A leucine that meets both the third and fourth helices of a 92-residue minibinder marks this site on the target, an XRE family transcriptional regulator from Poribacteria bacterium. All structures and changes in binding described here are predictions, not measurements.

Target sequence: MEESKTKIEYEESSGNVFKDLGLPNPEERLAKAQLALMIYDIIDERGLTQVEAARILGISQPKVSALRNGRLASFSIERLFSFLF

Starting binder: SEPIRLHLTPERRERLKGEARGVIRRARRGEISPAEGADLINAAVARLVPNKGEQQEFFAALSMVMEEIEGRPPAEQVEYLHRFAAINIFSQ

Predicted structure:
């Protein structure tokens, strides 16, 4: 009883939600998410407004908002990586 | 690498599960769009999960999922939303 319910309710996650959902390029998607969160943490740590962040990153204010909200389709991994390094 | 962990009291966890389940039911019925459903689930997380960092991780992950599936049929989008909730809400 408990074993059966536990197996149904306890699904081992691969640690990658995109892989668990069967979405394409799950490692790339996870890397993008992780990079975006790191960039946002730096913006927040430095107390930057979105206008200031846009200036420093060399992108428009709407793209800073997209970065914060996880709308990453317009960013490549290479672009996101360059913001950190 | 871990599922998004949402630290809640047992009462708030049951409320979050109930709200998410209701949202998914409405989306399956076509009463709300899949995107509206995702917004409602995020709103429930914002109200019920006190930790800001956990909220932001949840919002970012769900937003990226919804962006990736945006072009798919609405019924399929709802099932992705349901599976996302199963991994990150119902299994906890």
């Amino acid at each position: 009883m408990e074993e059966s319910k536990t197996k149904i309710e306890y699904e081992e996650s691969s640690g990658n939600v995109f892989k668990d959902l069967g979405l394409p390029n799950p490692e790339e998607r996870l890397a993008k998410a992780q990079l975006a969160l790191m960039i946002y943490d730096i913006i927040d740590e430095r107390g930057l407004t979105q206008v200031e962040a846009a200036r420093i990153l060399g992108i428009s204010q709407p793209k800073v908002s997209a970065l914060r909200n996880g709308r990453l389709a317009s960013f490549s991994i290479e672009r996101l990586f360059s913001f950190l390094f | 690498s871990e599922p998004i962990r949402l630290h809640l009291t047992p009462e708030r966890r049951e409320r979050l599960k109930g709200e998410a389940r209701g949202v998914i039911r409405r989306a399956r019925r076509g009463e709300i769009s899949p995107a509206e459903g995702a917004d409602l689930i995020n709103a429930a997380v914002a109200r019920l999960v006190p930790n800001k960092g956990e909220q932001q991780e949840f919002f970012a992950a769900l937003s990226m999922v919804m962006e990736e599936i945006e072009g798919r049929p609405p019924a399929e989008q709802v099932e992705y939303l349901h599976r996302f909730a199963a991994i990150n809400i119902f299994s906890q």

That leucine, target L21, forms a nonpolar patch with V17, F18 and L23, covered at the start by binder V65, Y80, R83, F84 and I87. Binder helix 3 also runs past target R29 and A33 and meets the target loop from G70 to A73. Each variant is made from the running best and compared with it, and all swaps are in the binder.

The first variant, E67Q+I69K, alters helix 3, where E67 lies against target R71 and A73 and hydrogen-bonds to the backbone of L72 and A73, while I69 only grazes target L23. It ranks far worse. No reliable complex is predicted, and the cost of neutralizing E67 cannot be separated from that of adding the lysine.

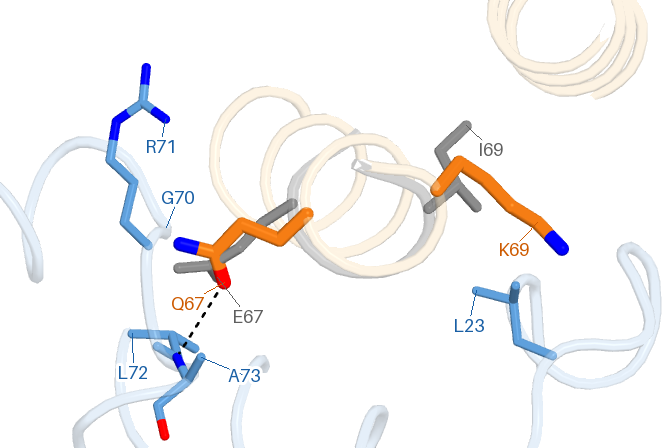
E67Q+I69K is shown near target L23 and G70 to A73, with old side chains gray, new ones orange and target residues blue. These views use one predicted model apiece and draw its polar contacts as dashes; only those that persist from model to model count as bonds in the text.

E67T changes that loop-binding glutamate alone. The variant ranks worse, and its placement on the target is uncertain. Threonine is probably too short to reach the backbone groups that glutamate engages.

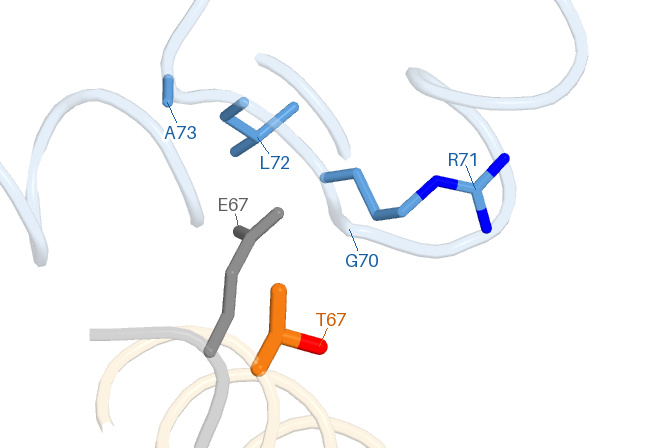
E67T is shown beside target G70, R71, L72 and A73.

A61R replaces a helix 3 alanine that has no consistent target contact. The ranking is about the same, and the swap is not kept. The arginine skims target V17, F18, L30, A33 and Q34, while binder R83 loses its hydrogen bond to the backbone of target L21. There appears to be room for a long side chain, but little to gain from it.

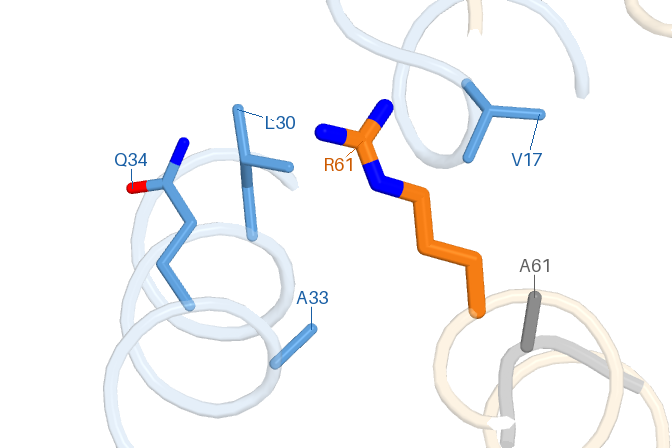
A61R is shown with target V17, L30, A33 and Q34.

E67R reverses the charge of the residue bonded to the backbone of target L72 and A73. It ranks worse than the starting design, which remains the running best. No dependable binding mode emerges. Arginine's side chain cannot accept hydrogen bonds from backbone amides and may repel target R71, so this result and E67T together suggest that the loop prefers a carboxylate with glutamate's reach.

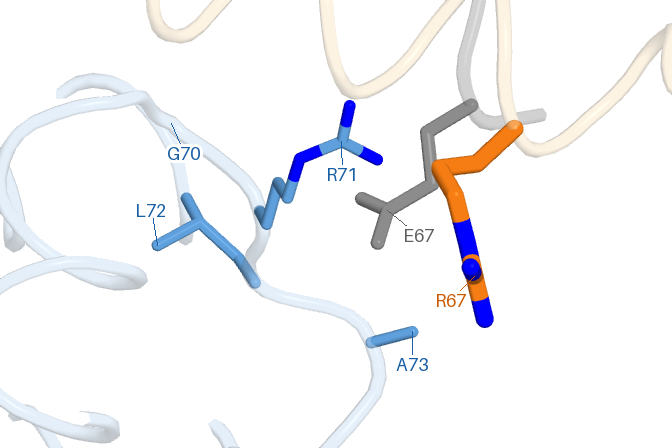
E67R is shown at the target loop from G70 to A73.

F59Y+V65T adds two hydroxyls to helix 3, where F59 has no regular partner and V65 rests on target F18, L21 and L23. The pair ranks better and becomes the running best. Y59 lies against target N69 and hydrogen-bonds to it, while T65 retains L21 and L23 but not F18. The new hydrogen bond is a plausible source of the gain, although neither swap is tested alone.

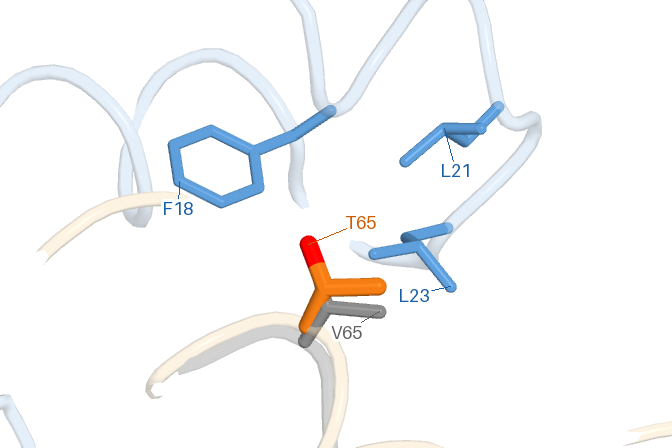
V65T is shown with target F18, L21 and L23.

K52I+F84E changes a helix 3 lysine without a stable target contact and a helix 4 phenylalanine that sits on target V17. This variant ranks far worse and cannot be placed with confidence. A carboxylate facing the nonpolar patch is the likelier cause, but K52I may contribute.

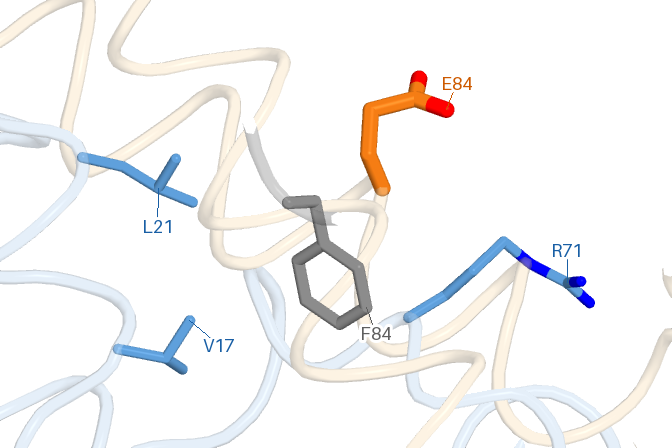
F84E is shown with target V17, L21 and R71.

Q56D puts an acid in place of a helix 3 glutamine that brushes target L37, D41 and D44. It ranks better and is carried forward. D56 sits close to target D41 and D44, where like charges would be expected to repel, so the contacts do not explain the gain.

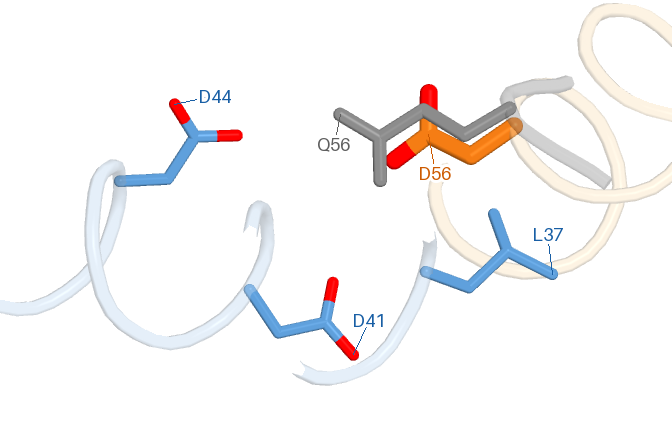
Q56D is shown near target L37, D41 and D44.

I87V removes one carbon from a helix 4 side chain that now contacts target V17 and L21. The result ranks far worse. The binder has no well-defined position on the target, which suggests that isoleucine's full length is needed to fill this part of the nonpolar patch.

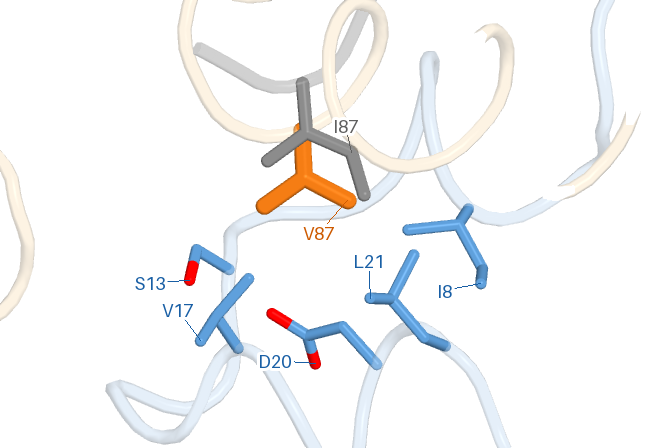
I87V is shown among target I8, S13, V17, D20 and L21.

I4F enlarges a residue in the binder's N-terminal loop that makes no lasting contact with the target. The variant ranks better and takes over as the running best. F4 also lacks a steady partner, but binder P3 now meets target G15, binder R21 forms a salt bridge with target E9, and binder H82 meets target I8. A salt bridge that binder K52 had formed with target D44 disappears, as does the hydrogen bond from binder S63 to the backbone of target N69. The effect seems indirect, perhaps a shift in how the chains sit together.

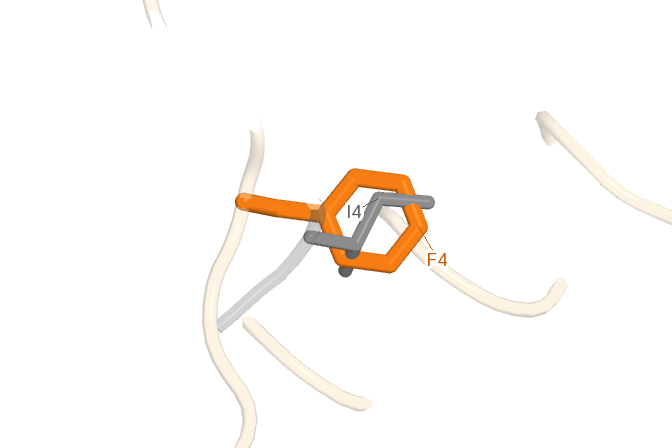
I4F is shown with no target residue close enough to draw.

A60L extends a helix 3 alanine that touches target L37. It ranks better, and the leucine is retained. L60 reaches target A33, L37, Y40, G70 and L72, probably filling a largely nonpolar hollow that alanine leaves open. Elsewhere, binder K52 regains its salt bridge with target D44, and binder D56 again lies near that acid. Binder M64 loses contact with target G70, and binder S91 loses a hydrogen bond to the backbone of target E9.

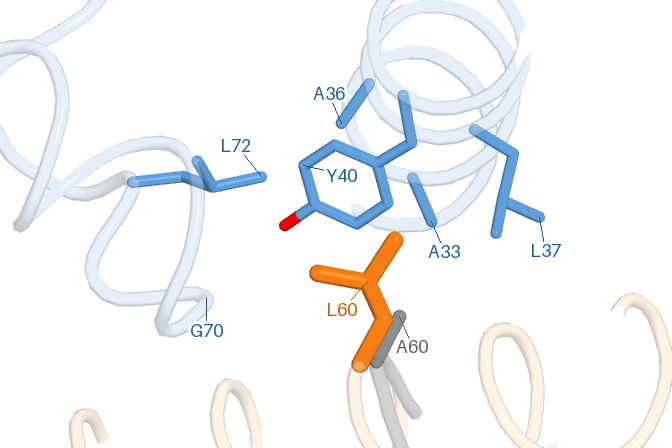
A60L is shown with target A33, A36, L37, Y40, G70 and L72.

K52R+F84R replaces the lysine that pairs with target D44 near target R68, along with the phenylalanine on target V17. The variant ranks far worse and yields no trustworthy complex. Because K52R preserves the charge, the more likely problem is a charged residue at position 84. That reading also fits K52I+F84E, though neither variant isolates it.

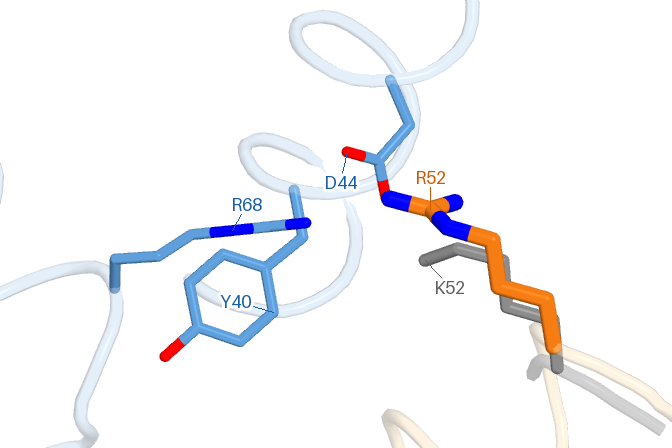
K52R is shown near target Y40, D44 and R68.

N88F places a ring on helix 4 where asparagine only just reaches target V17. The rank is essentially unchanged, so N88 stays. F88 settles against V17 while binder I87 loses contact with target D20, and the two effects may cancel.

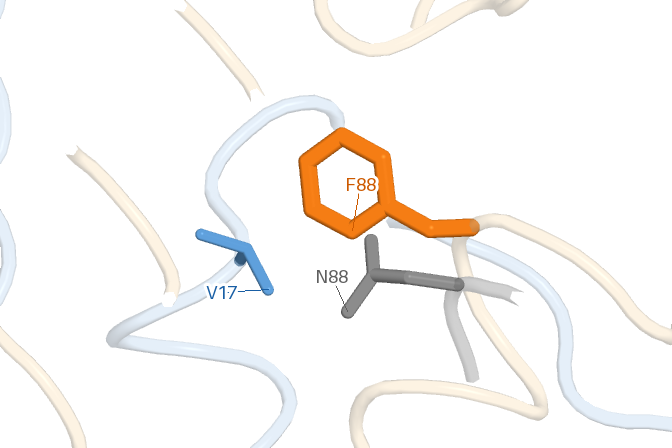
N88F is shown beside target V17.

L60A+I87V shortens both the leucine among target A33, L37, Y40, G70 and L72 and the isoleucine on target V17, D20 and L21. It ranks far worse than the running best. A60 keeps only L37, and V87 keeps only D20. Lost nonpolar packing at both positions probably contributes, since the earlier single swaps each favor the larger residue.

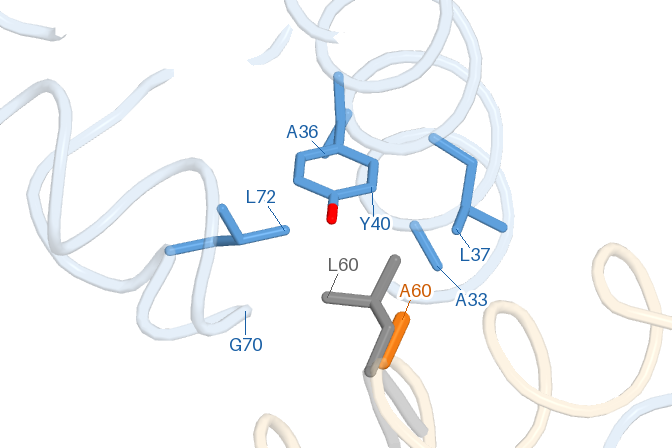
L60A is shown with target A33, A36, L37, Y40, G70 and L72.

A35Q alters a helix 2 residue with no persistent target contact. The variant ranks about level and is set aside. Glutamine finds no partner on the target either, which probably accounts for the lack of effect.

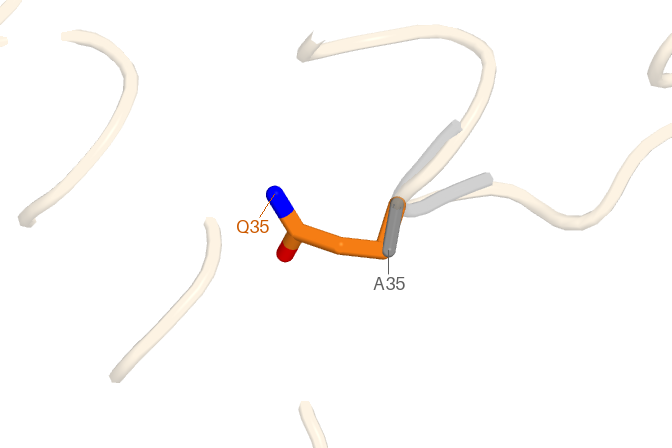
A35Q is shown with no target residue within drawing range.

A61Y substitutes an aromatic residue for the alanine that now lightly touches target V17 and F18. The ranking hardly moves, and A61 remains. Y61 lies against target V17, F18, L30 and A33, but binder L60 loses target L72. As with arginine here, the added contact may be offset by a loss elsewhere.

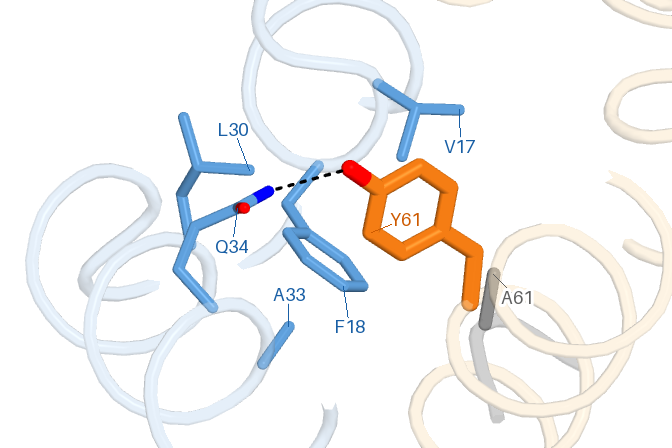
A61Y is shown with target V17, F18, L30, A33 and Q34.

S63Y enlarges the helix 3 serine resting on target G70. It ranks about the same and is not adopted. The tyrosine makes only glancing contact with target N69 and G70, so its ring seems to add little. Nearby, binder Y59 gains a hydrogen bond to the backbone of target R68, and binder L60 trades target G70 for A36.

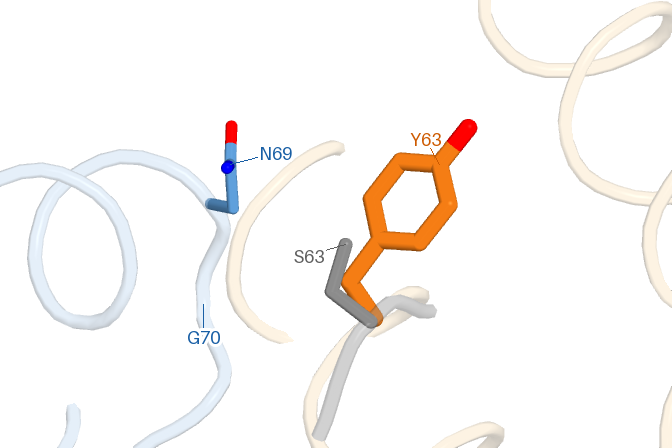
S63Y is shown next to target N69 and G70.

T65E introduces a charge where threonine lies on target L21 and L23. This swap ranks far worse. E65 still touches both leucines, while binder F84 gains target L21 and binder L60 loses target L72. The likely penalty is stripping water from a carboxylate against a nonpolar surface, a cost that valine avoids and threonine's neutral hydroxyl keeps small.

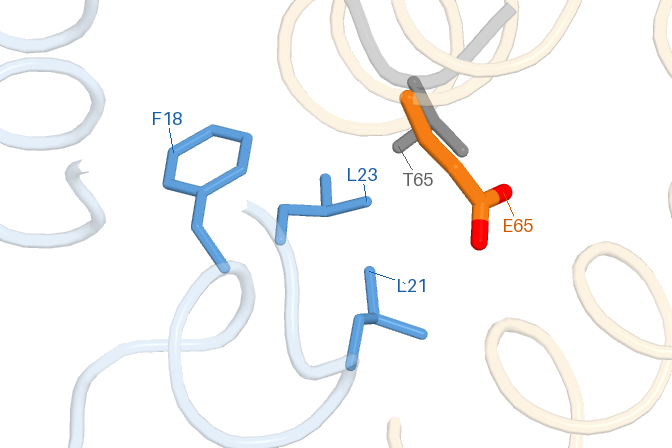
T65E is shown with target F18, L21 and L23.

L48E adds an acid to helix 2, replacing a leucine that does not consistently meet the target. The variant ranks on a par with the running best, which is kept. E48 has no steady target contact either, and new contacts of binder A86 with target E9 and binder I87 with target E11 bring no evident benefit.

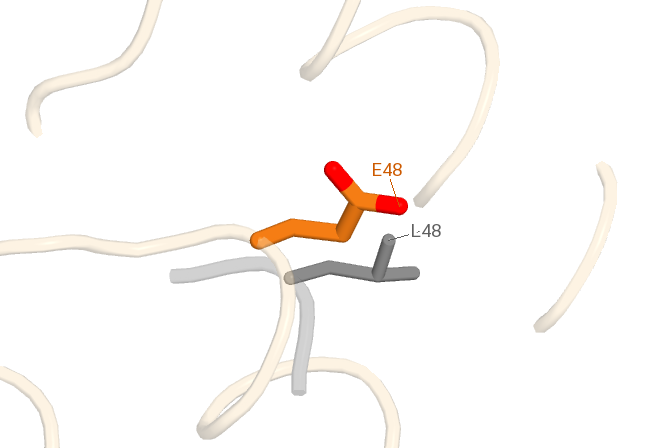
L48E is shown without target residues, as none is near enough to draw.

The best design overall carries I4F+Q56D+F59Y+A60L+V65T. It ranks far better than the start, and its interface is predicted with confidence.

Final binder: SEPFRLHLTPERRERLKGEARGVIRRARRGEISPAEGADLINAAVARLVPNKGEQDEFYLALSMTMEEIEGRPPAEQVEYLHRFAAINIFSQ

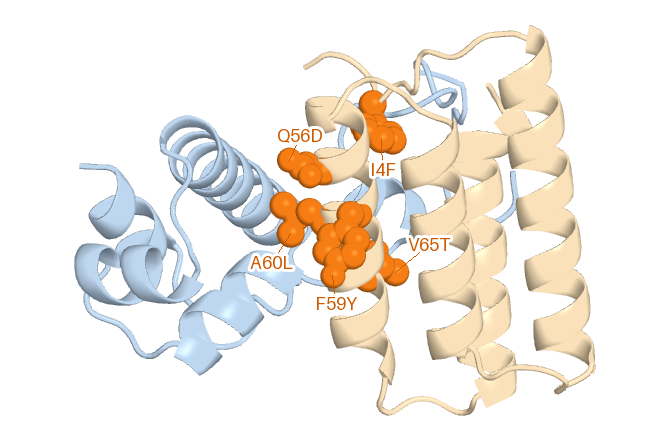
The final complex is shown with the target pale blue, the binder pale orange and the side chains that differ from the start as orange spheres.

Against this target, the predictions favor close nonpolar packing from binder helices 3 and 4. Leucine at position 60 fills the space by target A33, L37, Y40 and L72, and isoleucine at 87 covers target V17 and L21. Phenylalanine at 84 probably supports the same patch, and position 65 suits a small, uncharged residue against target L21 and L23. Among polar contacts, the predictions favor glutamate at 67 for the backbone of target L72 and A73, and possibly tyrosine at 59 for target N69. Binder M64, E68, Y80 and R83 also form part of the modelled interface but are never varied, while F4 and D56 are favored without a direct explanation in their contacts. Extra bulk at 61, 63 or 88 brings no clear predicted gain. The changes to avoid are shortening L60 or I87, replacing E67, and placing a charge against the nonpolar patch at position 65 and probably at 84.